Shaping a minibinder against a Paraburkholderia Nudix hydrolase

The binder covers an exposed strand edge on a MutT/nudix family hydrolase from Paraburkholderia, along with the loop that follows it and the face of a neighbouring helix. The structures here are predicted, and every binding outcome is computed from them rather than measured.

Target sequence: MLFGGGAPEPTATRFASIPARNTMKDRSTVICIRDRRILLVARTRLSWPLRWSLPGGTVKLAESPVEAAVRELREETSIEQSRLDYLFQFGGLAKRHHVFAANLALDVSPKPCNEISRCDWFSPAEIAALPASIPTRSIVELFLTWHGAKVMQGDPSL

Starting binder, 93 residues: MIKKLAKIQLSDGSIIPVEMYLPTDFENFEVAQLVFENEKGQKFVFYLEKSDVNAENYEELLDEFKELNYDELKKVLGDDVDYVFEQLKKVVR

Predicted structure:
Amino acid sequence: MLFGGGAPEPTATRFASIPARNTMKDRSTVICIRDRRILLVARTRLSWPLRWSLPGGTVKLAESPVEAAVRELREETSIEQSRLDYLFQFGGLAKRHHVFAANLALDVSPKPCNEISRCDWFSPAEIAALPASIPTRSIVELFLTWHGAKVMQGDPSL
Amino acid sequence: MIKKLAKIQLSDGSIIPVEMYLPTDFENFEVAQLVFENEKGQKFVFYLEKSDVNAENYEELLDEFKELNYDELKKVLGDDVDYVFEQLKKVVR
């Protein structure tokens, strides 16, 4: 919210009628792990620089968060993975991320699809240096803190 | 960041524990995190970006208190605090 200055606001952004505070958007977000690396995607943008994020997207009406996670992973990366482990929720004032994870086989080869221009696998150290969104960076850090040792040791369950 | 452990009383009187991860450098503030856990051990993280907090009250809060409660969060979040607590009810219950 801008400081309530006297400048005219666009018609679509009025103080009392802005829907974001009363309409929480649910998103599903997936941490795919392969060979100690995490899958990130770069979305097609008109502006640069490229910014990396975890696969995921908005949960549709009549869709559960896990259904959205499976769908978004397929739609963005061509990965077919129906078995996802629920980890935690990561939400702010406008959006709530339902965070899932899956360990994938070495032969899984993601393909960027739809609005995704690139897919790549990054180690935790590489992710720390990437231009990444705040939710992506925070979610990956929390995941590594709470689940990283089990995943890095090959534990199939998260 | 500093880590604080606190208990937050919800409007229905229930008390939930929270782990807070709070940046101490407001100029480089990216995110503050409040971590909640339900009875099944599932975690919910509520995050705040720099634009979500009042800088002066936030820095005073870091200096004066070891733990946070509703009143201290209201100083930081202003009118948004009630909305935050409504969202927390959905996660805990």
């Amino acid at each position: 919210m801008l400081f309530g200055g006297g400048a005219p606001e666009p018609t679509a952004t009025r103080f009392a009628s802005i829907p974001a505070r009363n309409t929480m958007k649910d998103r599903s977000t997936v941490i795919c792990i392969r060979d100690r690396r995490i899958l990130l995607v770069a979305r097609t943008r008109l502006s640069w620089p490229l910014r990396w994020s975890l696969p995921g997207g908005t949960v549709k009406l009549a869709e559960s968060p896990v259904e959205a996670a499976v769908r978004e992973l397929r739609e963005e990366t061509s990965i077919e993975q129906s078995r996802l482990d629920y980890l935690f929720q990561f939400g702010g004032l406008a959006k709530r991320h339902h965070v899932f994870a899956a360990n994938l086989a070495l032969d899984v080869s993601p393909k960027p699809c739809n609005e995704i221009s690139r897919c790549d696998w990054f180690s935790p150290a590489e992710i720390a240096a990437l231009p990444a969104s705040i939710p992506t960076r925070s979610i990956v850090e929390l995941f590594l803190t709470w689940h990283g040792a089990k995943v890095m040791q090959g534990d199939p369950s998260l | 960041m500093i880590k604080k452990l606190a208990k937050i009383q919800l409007s229905d009187g229930s008390i939930i524990p929270v782990e807070m991860y709070l940046p101490t450098d407001f100029e480089n503030f990216e995110v503050a995190q409040l971590v909640f856990e339900n009875e099944k051990g599932q975690k919910f993280v509520f995050y705040l970006e720099k634009s979500d907090v009042n800088a002066e009250n936030y820095e005073e809060l870091l200096d004066e208190f070891k733990e946070l409660n509703y009143d201290e969060l209201k100083k930081v979040l202003g009118d948004d605090v009630d909305y935050v607590f409504e969202q927390l009810k959905k996660v805990v219950r």

The binder's fourth strand pairs with that edge, the backbones of Lys43, Val45 and Tyr47 hydrogen bonding to target Gln89 and Gly91. Its third strand faces target Ile134, Leu142 and Trp146 on the helix. Each mutant is made from the running best, initially this design, and compared with it. Changes always refer to the binder.

The first mutant, E27K, Q42R and D52E, is predicted to diminish binding sharply. Binder Asp52 originally rests on target Leu93, while the other changed positions make little or no contact. The mutant has no reliable placement on the target, a loss these modest contacts do not explain.

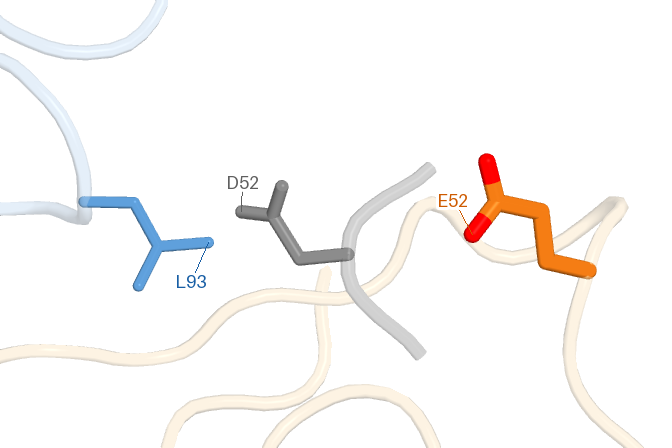
D52E beside target Leu93 on the earlier pose, with the old side chain gray, the new one orange and the target blue. Throughout, dashed lines are the polar contacts of just the one model drawn; some don't hold up in repeat predictions, and the text doesn't count them.

K43F, Y47H and V91W come out far behind in the prediction. Binder Tyr47 lies across target Phe90, Gly91 and Gly92, where the glycines leave room for a broad ring. Histidine may cover this patch poorly, though no dependable complex remains to inspect.

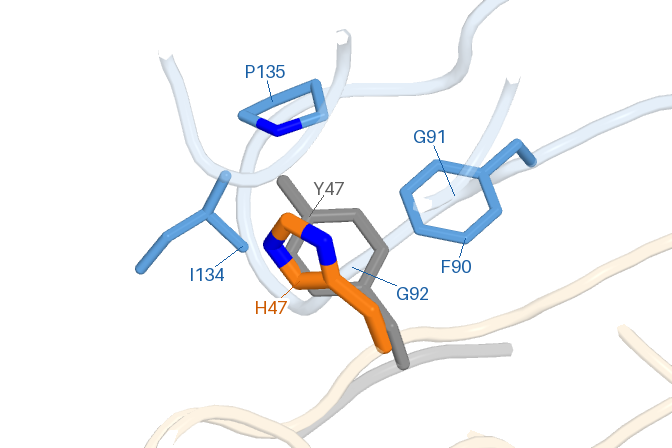
Y47H near target Phe90, Gly91 and Gly92.

For F44T, V45Q and F46H, the predicted effect is strongly negative. Binder Val45 normally sits against target Phe90, Leu142 and Trp146, flanked by phenylalanines that cover the target's strand and loop. Making this stretch polar probably sacrifices hydrophobic burial, and the docking becomes uncertain.

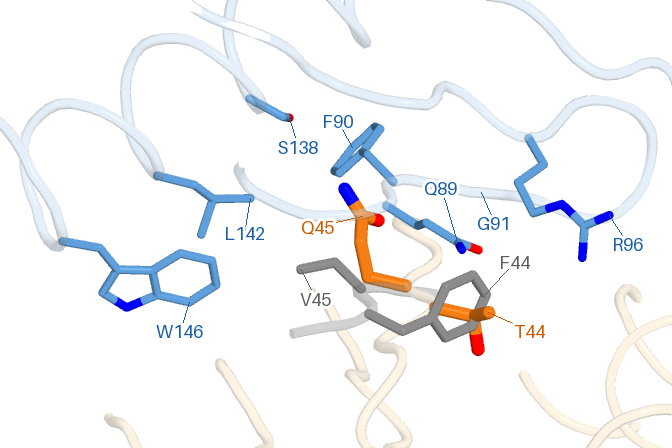
V45Q and F44T with target Gln89, Phe90, Leu142 and Trp146.

K43W, Y83V and K90W are predicted to diminish binding greatly. Binder Lys43 leans on target Trp146, and binder Tyr83 on target Arg21 and Met24. Crowding at the former site or lost packing at the latter could explain why no clear pose emerges.

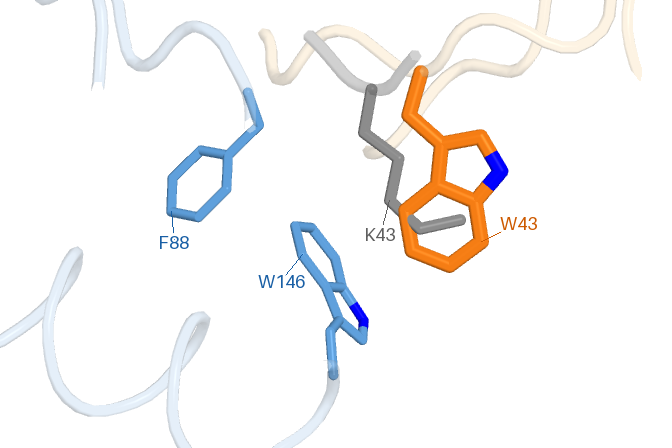
K43W beside target Phe88 and Trp146.

With Q33L, K43G and F46N, the prediction puts the mutant far behind. The binder no longer docks convincingly. Glycine may loosen its pairing strand, and asparagine removes the ring that covers target Gly92 and Leu93.

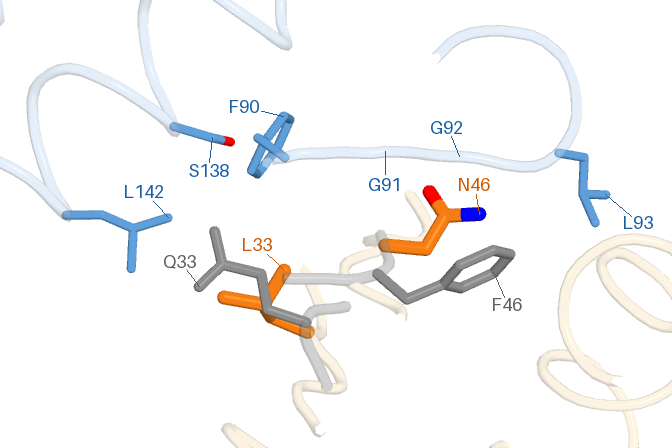
F46N and Q33L with target Gly92, Leu93 and Leu142.

Combining V35D, F44Y and F46M has a large negative predicted effect. Binder Val35 touches target Trp146, so aspartate would put a charge against an aromatic surface. Without a trustworthy pose, that cost cannot be separated from replacing the phenylalanines.

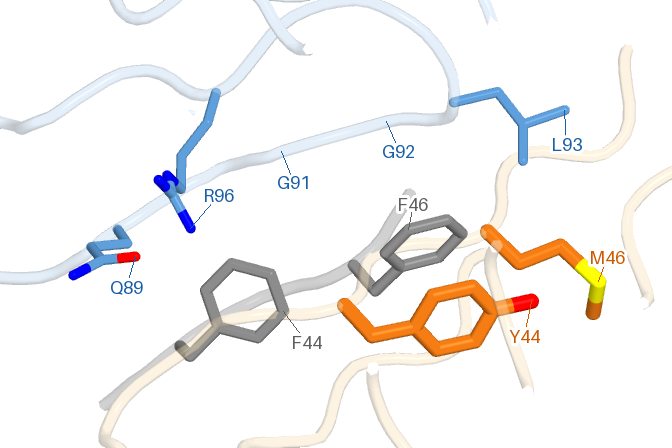
F44Y and F46M near target Gln89, Leu93 and Arg96.

K43T, Y47L and E49W fall far behind in the prediction. The original side chains meet target Trp146, the Phe90 to Gly92 stretch and Ile134, respectively. The mutant finds no settled position, suggesting that extra hydrophobicity cannot substitute for fit.

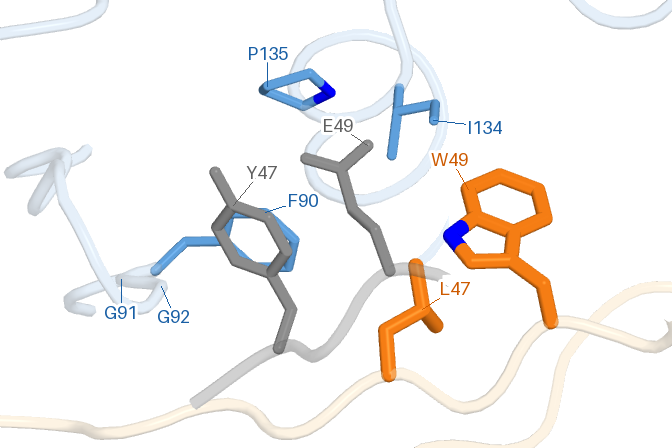
Y47L and E49W with target Phe90, Gly92 and Ile134.

The predicted effect of K43D, F44S and V45K is heavily negative. Lysine would bring a charge into the hydrophobic site formed by target Phe90, Leu142 and Trp146, and aspartate generally suits strands poorly. Either may contribute to the loss of a defined pose.

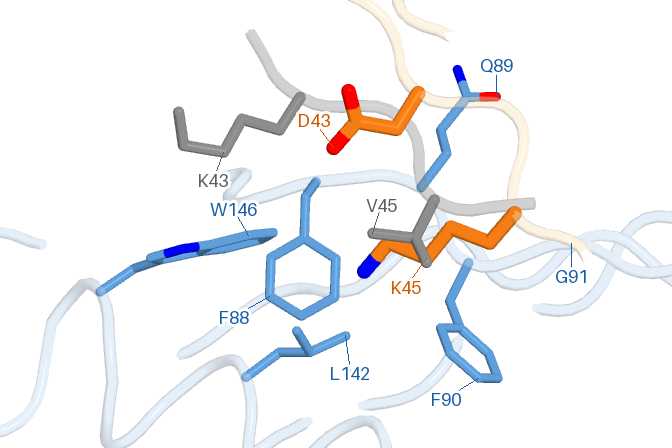
V45K and K43D near target Phe90, Leu142 and Trp146.

Q33Y, Q42R and V76I are predicted to boost binding. Binder Gln33 contacts only target Leu142, whereas tyrosine also reaches target Phe90 and hydrogen bonds to Ser138 and Glu141. A ring with a polar tip seems well suited to this mixed surface. Binder Arg42 settles against target Tyr86, and binder Ile76 makes no steady contact. The pose shifts, bringing binder Tyr47 onto target Ile134 and taking binder Asp52 off target Leu93. No change is isolated, and all three carry forward in the new running best.

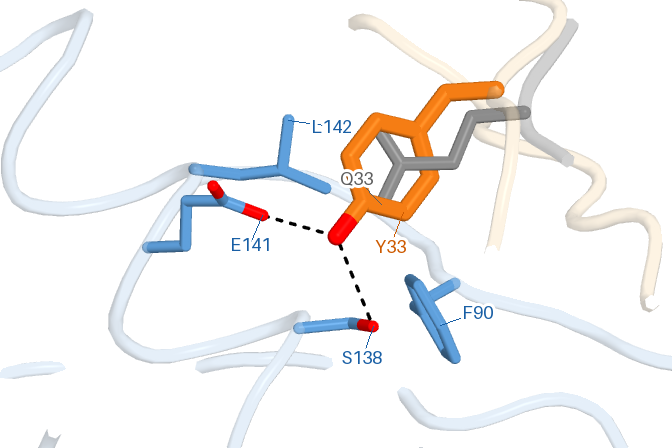
Q33Y with target Phe90, Ser138, Glu141 and Leu142.

F44Q, V45W and D80L come out far behind that design in the prediction. Binder Trp45 keeps the backbone pairing and reaches target Phe88, but binder Val35 loses target Trp146, perhaps displaced by the added bulk. Binder positions 44 and 80 also give up target Arg96 and Leu93, respectively.

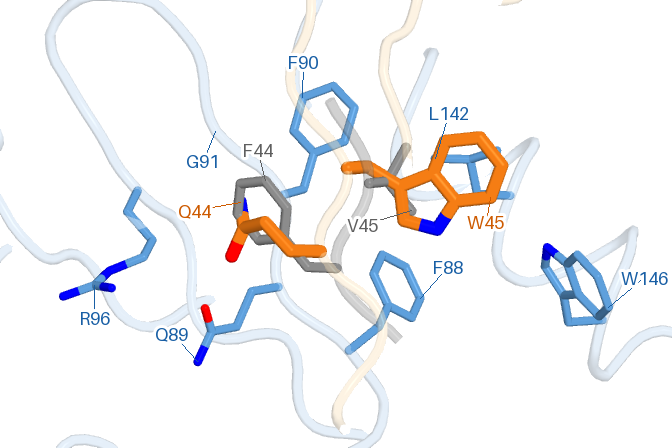
V45W and F44Q with target Phe88, Phe90, Arg96 and Trp146.

Y33M, R42Q and D52E leave predicted binding about unchanged, so the running best stays. Binder Met33 retains target Phe90 and Leu142 without tyrosine's hydrogen bonds, and binder Gln42 only grazes target Tyr86. Packing may be what matters most at position 33, although the shifted pose could be compensating, with binder Glu52 on target Leu93 and binder Val31 on target Ile134.

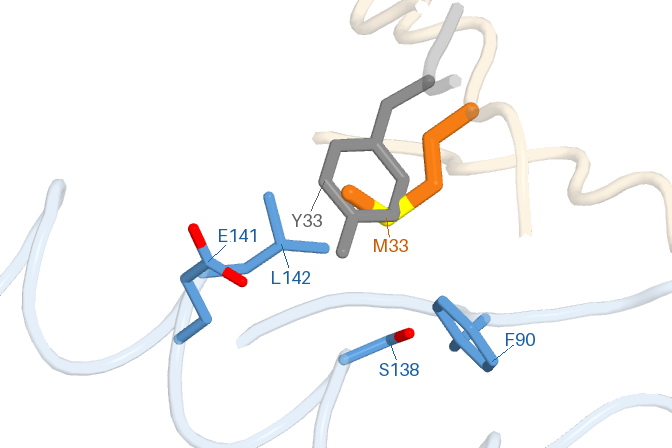
Y33M beside target Phe90, Ser138, Glu141 and Leu142.

E30Q, Y33W and V35A are predicted to diminish binding severely. They remove the charge that pairs with target Arg137, the hydroxyl that bonds to target Ser138 and Glu141, and some of the bulk against target Trp146. The resulting placement is too uncertain to apportion blame.

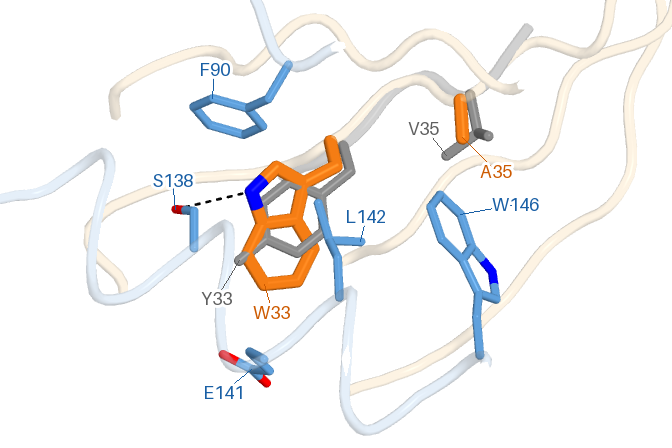
Y33W and V35A with target Ser138, Glu141 and Trp146.

For M1E, F46Q and E49K, the predicted effect is strongly negative. In a shifted pose, binder Gln46 hydrogen bonds to the backbone of target Gly91 and Gly92 but leaves Leu93, and binder Lys49 scarcely reaches target Ile134. The new polar bonds apparently do not repay the lost packing.

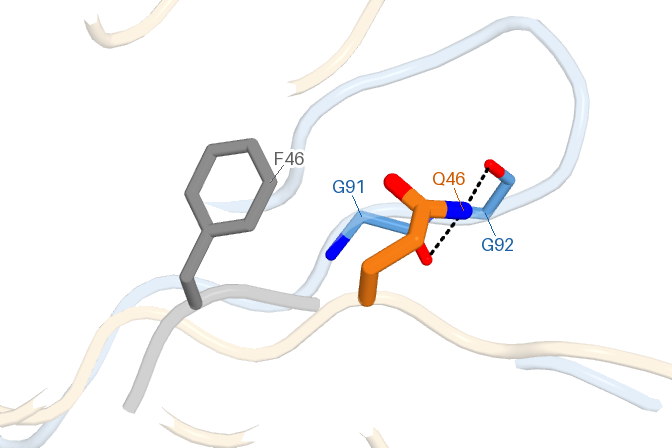
F46Q beside target Gly91 and Gly92.

The mutant carrying E30W, V35M and K43Q lands far behind in the prediction. It cannot be placed with confidence, plausibly because it loses the salt bridge to target Arg137 while altering the side chains around target Trp146.

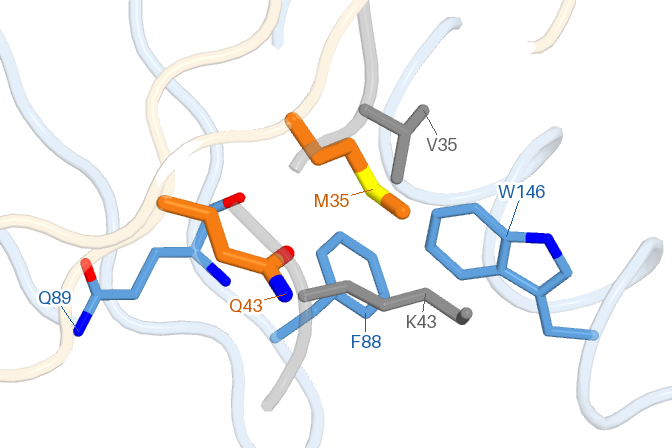
K43Q and V35M near target Phe88, Gln89 and Trp146.

I2S, A6V and E67R are predicted to diminish binding. None of the original residues holds a steady contact, and binder Arg67 merely brushes target Phe15 and Asn22. The binder shifts so that its Leu48 and Asp52 replace its Tyr83 against target Leu93, but the cause of the decline is unclear.

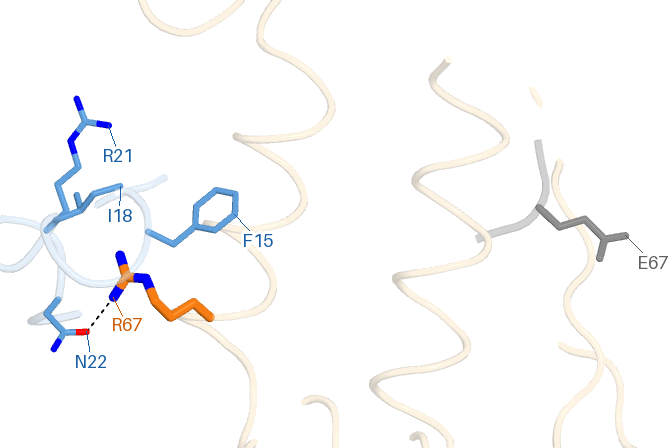
E67R with target Phe15, Ile18, Arg21 and Asn22.

Together, F44M, F46S and Y47L have a large negative predicted effect. In the running best, these three rings on the pairing strand cover target Gln89 through Leu93, along with Arg96 and Ile134. Without them no reliable complex forms, probably because the smaller side chains cannot cover the same surface.

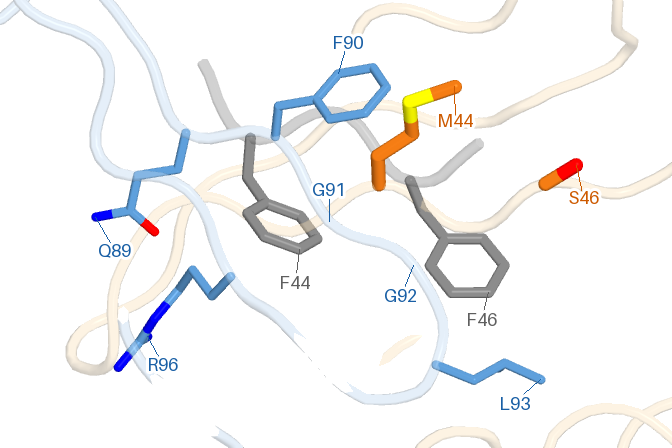
F44M and F46S near target Gln89, Gly92, Leu93 and Arg96.

E30D, Y33S and E49Y come out behind in the prediction. The shorter binder Asp30 misses target Arg137, and binder Ser33 hardly reaches target Phe90, while binder Tyr49 stays on target Ile134. Binder Met1 and Tyr21 move onto target Leu142, seemingly without making up the difference.

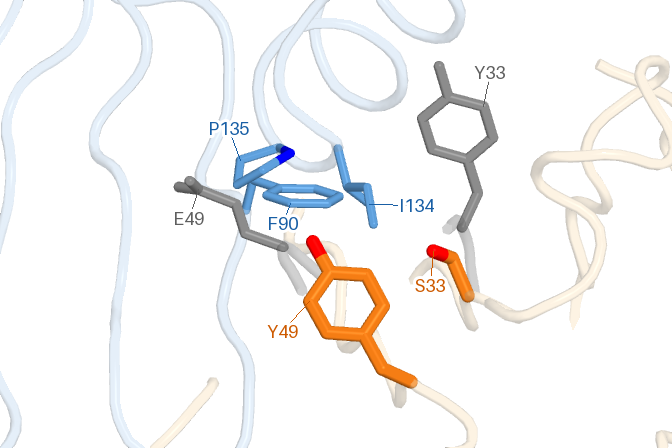
Y33S and E49Y with target Phe90, Ile134 and Pro135.

K7R, K40E and N69F are predicted to boost binding greatly. Asn69, on the binder's first helix, has no lasting contact, whereas phenylalanine there lies against target Gly92 and Leu93, a patch that should suit a flat, nonpolar ring. Binder Arg7 and Glu40 hold no steady contact. As the pose shifts, binder Phe46 leaves that patch and binder Tyr47 leaves target Ile134, while binder Glu19 hydrogen bonds to target Trp146 and binder Tyr21 meets target Leu142. The new ring offers a plausible explanation, but it is not tested alone, and all three changes are kept.

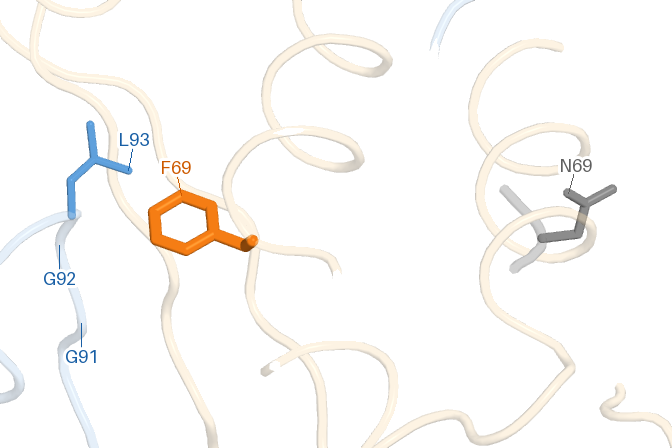
N69F with target Gly91, Gly92 and Leu93.

This mutant is the best overall, far ahead of the start in the prediction, and carries K7R, Q33Y, K40E, Q42R, N69F and V76I.

Final binder: MIKKLARIQLSDGSIIPVEMYLPTDFENFEVAYLVFENEEGRKFVFYLEKSDVNAENYEELLDEFKELFYDELKKILGDDVDYVFEQLKKVVR

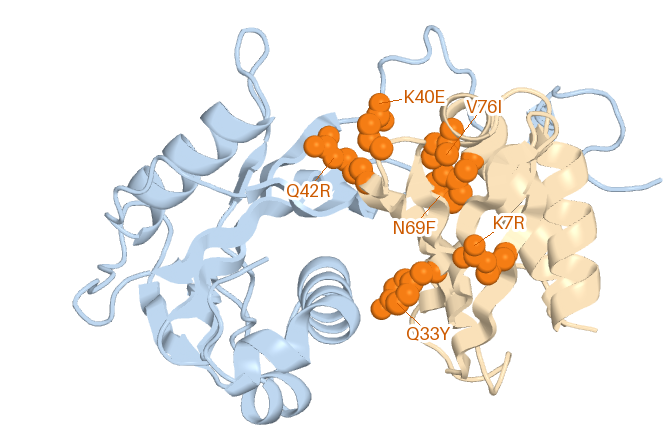
The final complex, with the target pale blue, the binder pale orange and the side chains that differ from the start as orange spheres.

For this target, the predictions favor a strand paired with target Gln89 and Gly91 through binder positions 43, 45 and 47, with well-fitted packing around it. That means a compact hydrophobic Val45 against target Phe90 and Leu142, a broad Tyr47 over the target's glycines, and binder Val35 and Lys43 against target Trp146. Position 33 does best with a side chain that reaches both target Phe90 and Leu142, as tyrosine and methionine do. The target's Gly92 and Leu93 loop appears to want nonpolar cover, supplied first by binder Phe46 and finally by binder Phe69 with Leu48 and Leu68. At the rim, binder Arg42 rests on target Tyr86 and binder Glu72 forms a salt bridge with target Arg96.

The predictions disfavor polar, charged or oversized residues at binder position 45, replacing the rings at 44, 46 and 47, and disturbing positions 35 and 43. Because the changes always come in groups, each of these preferences remains an inference.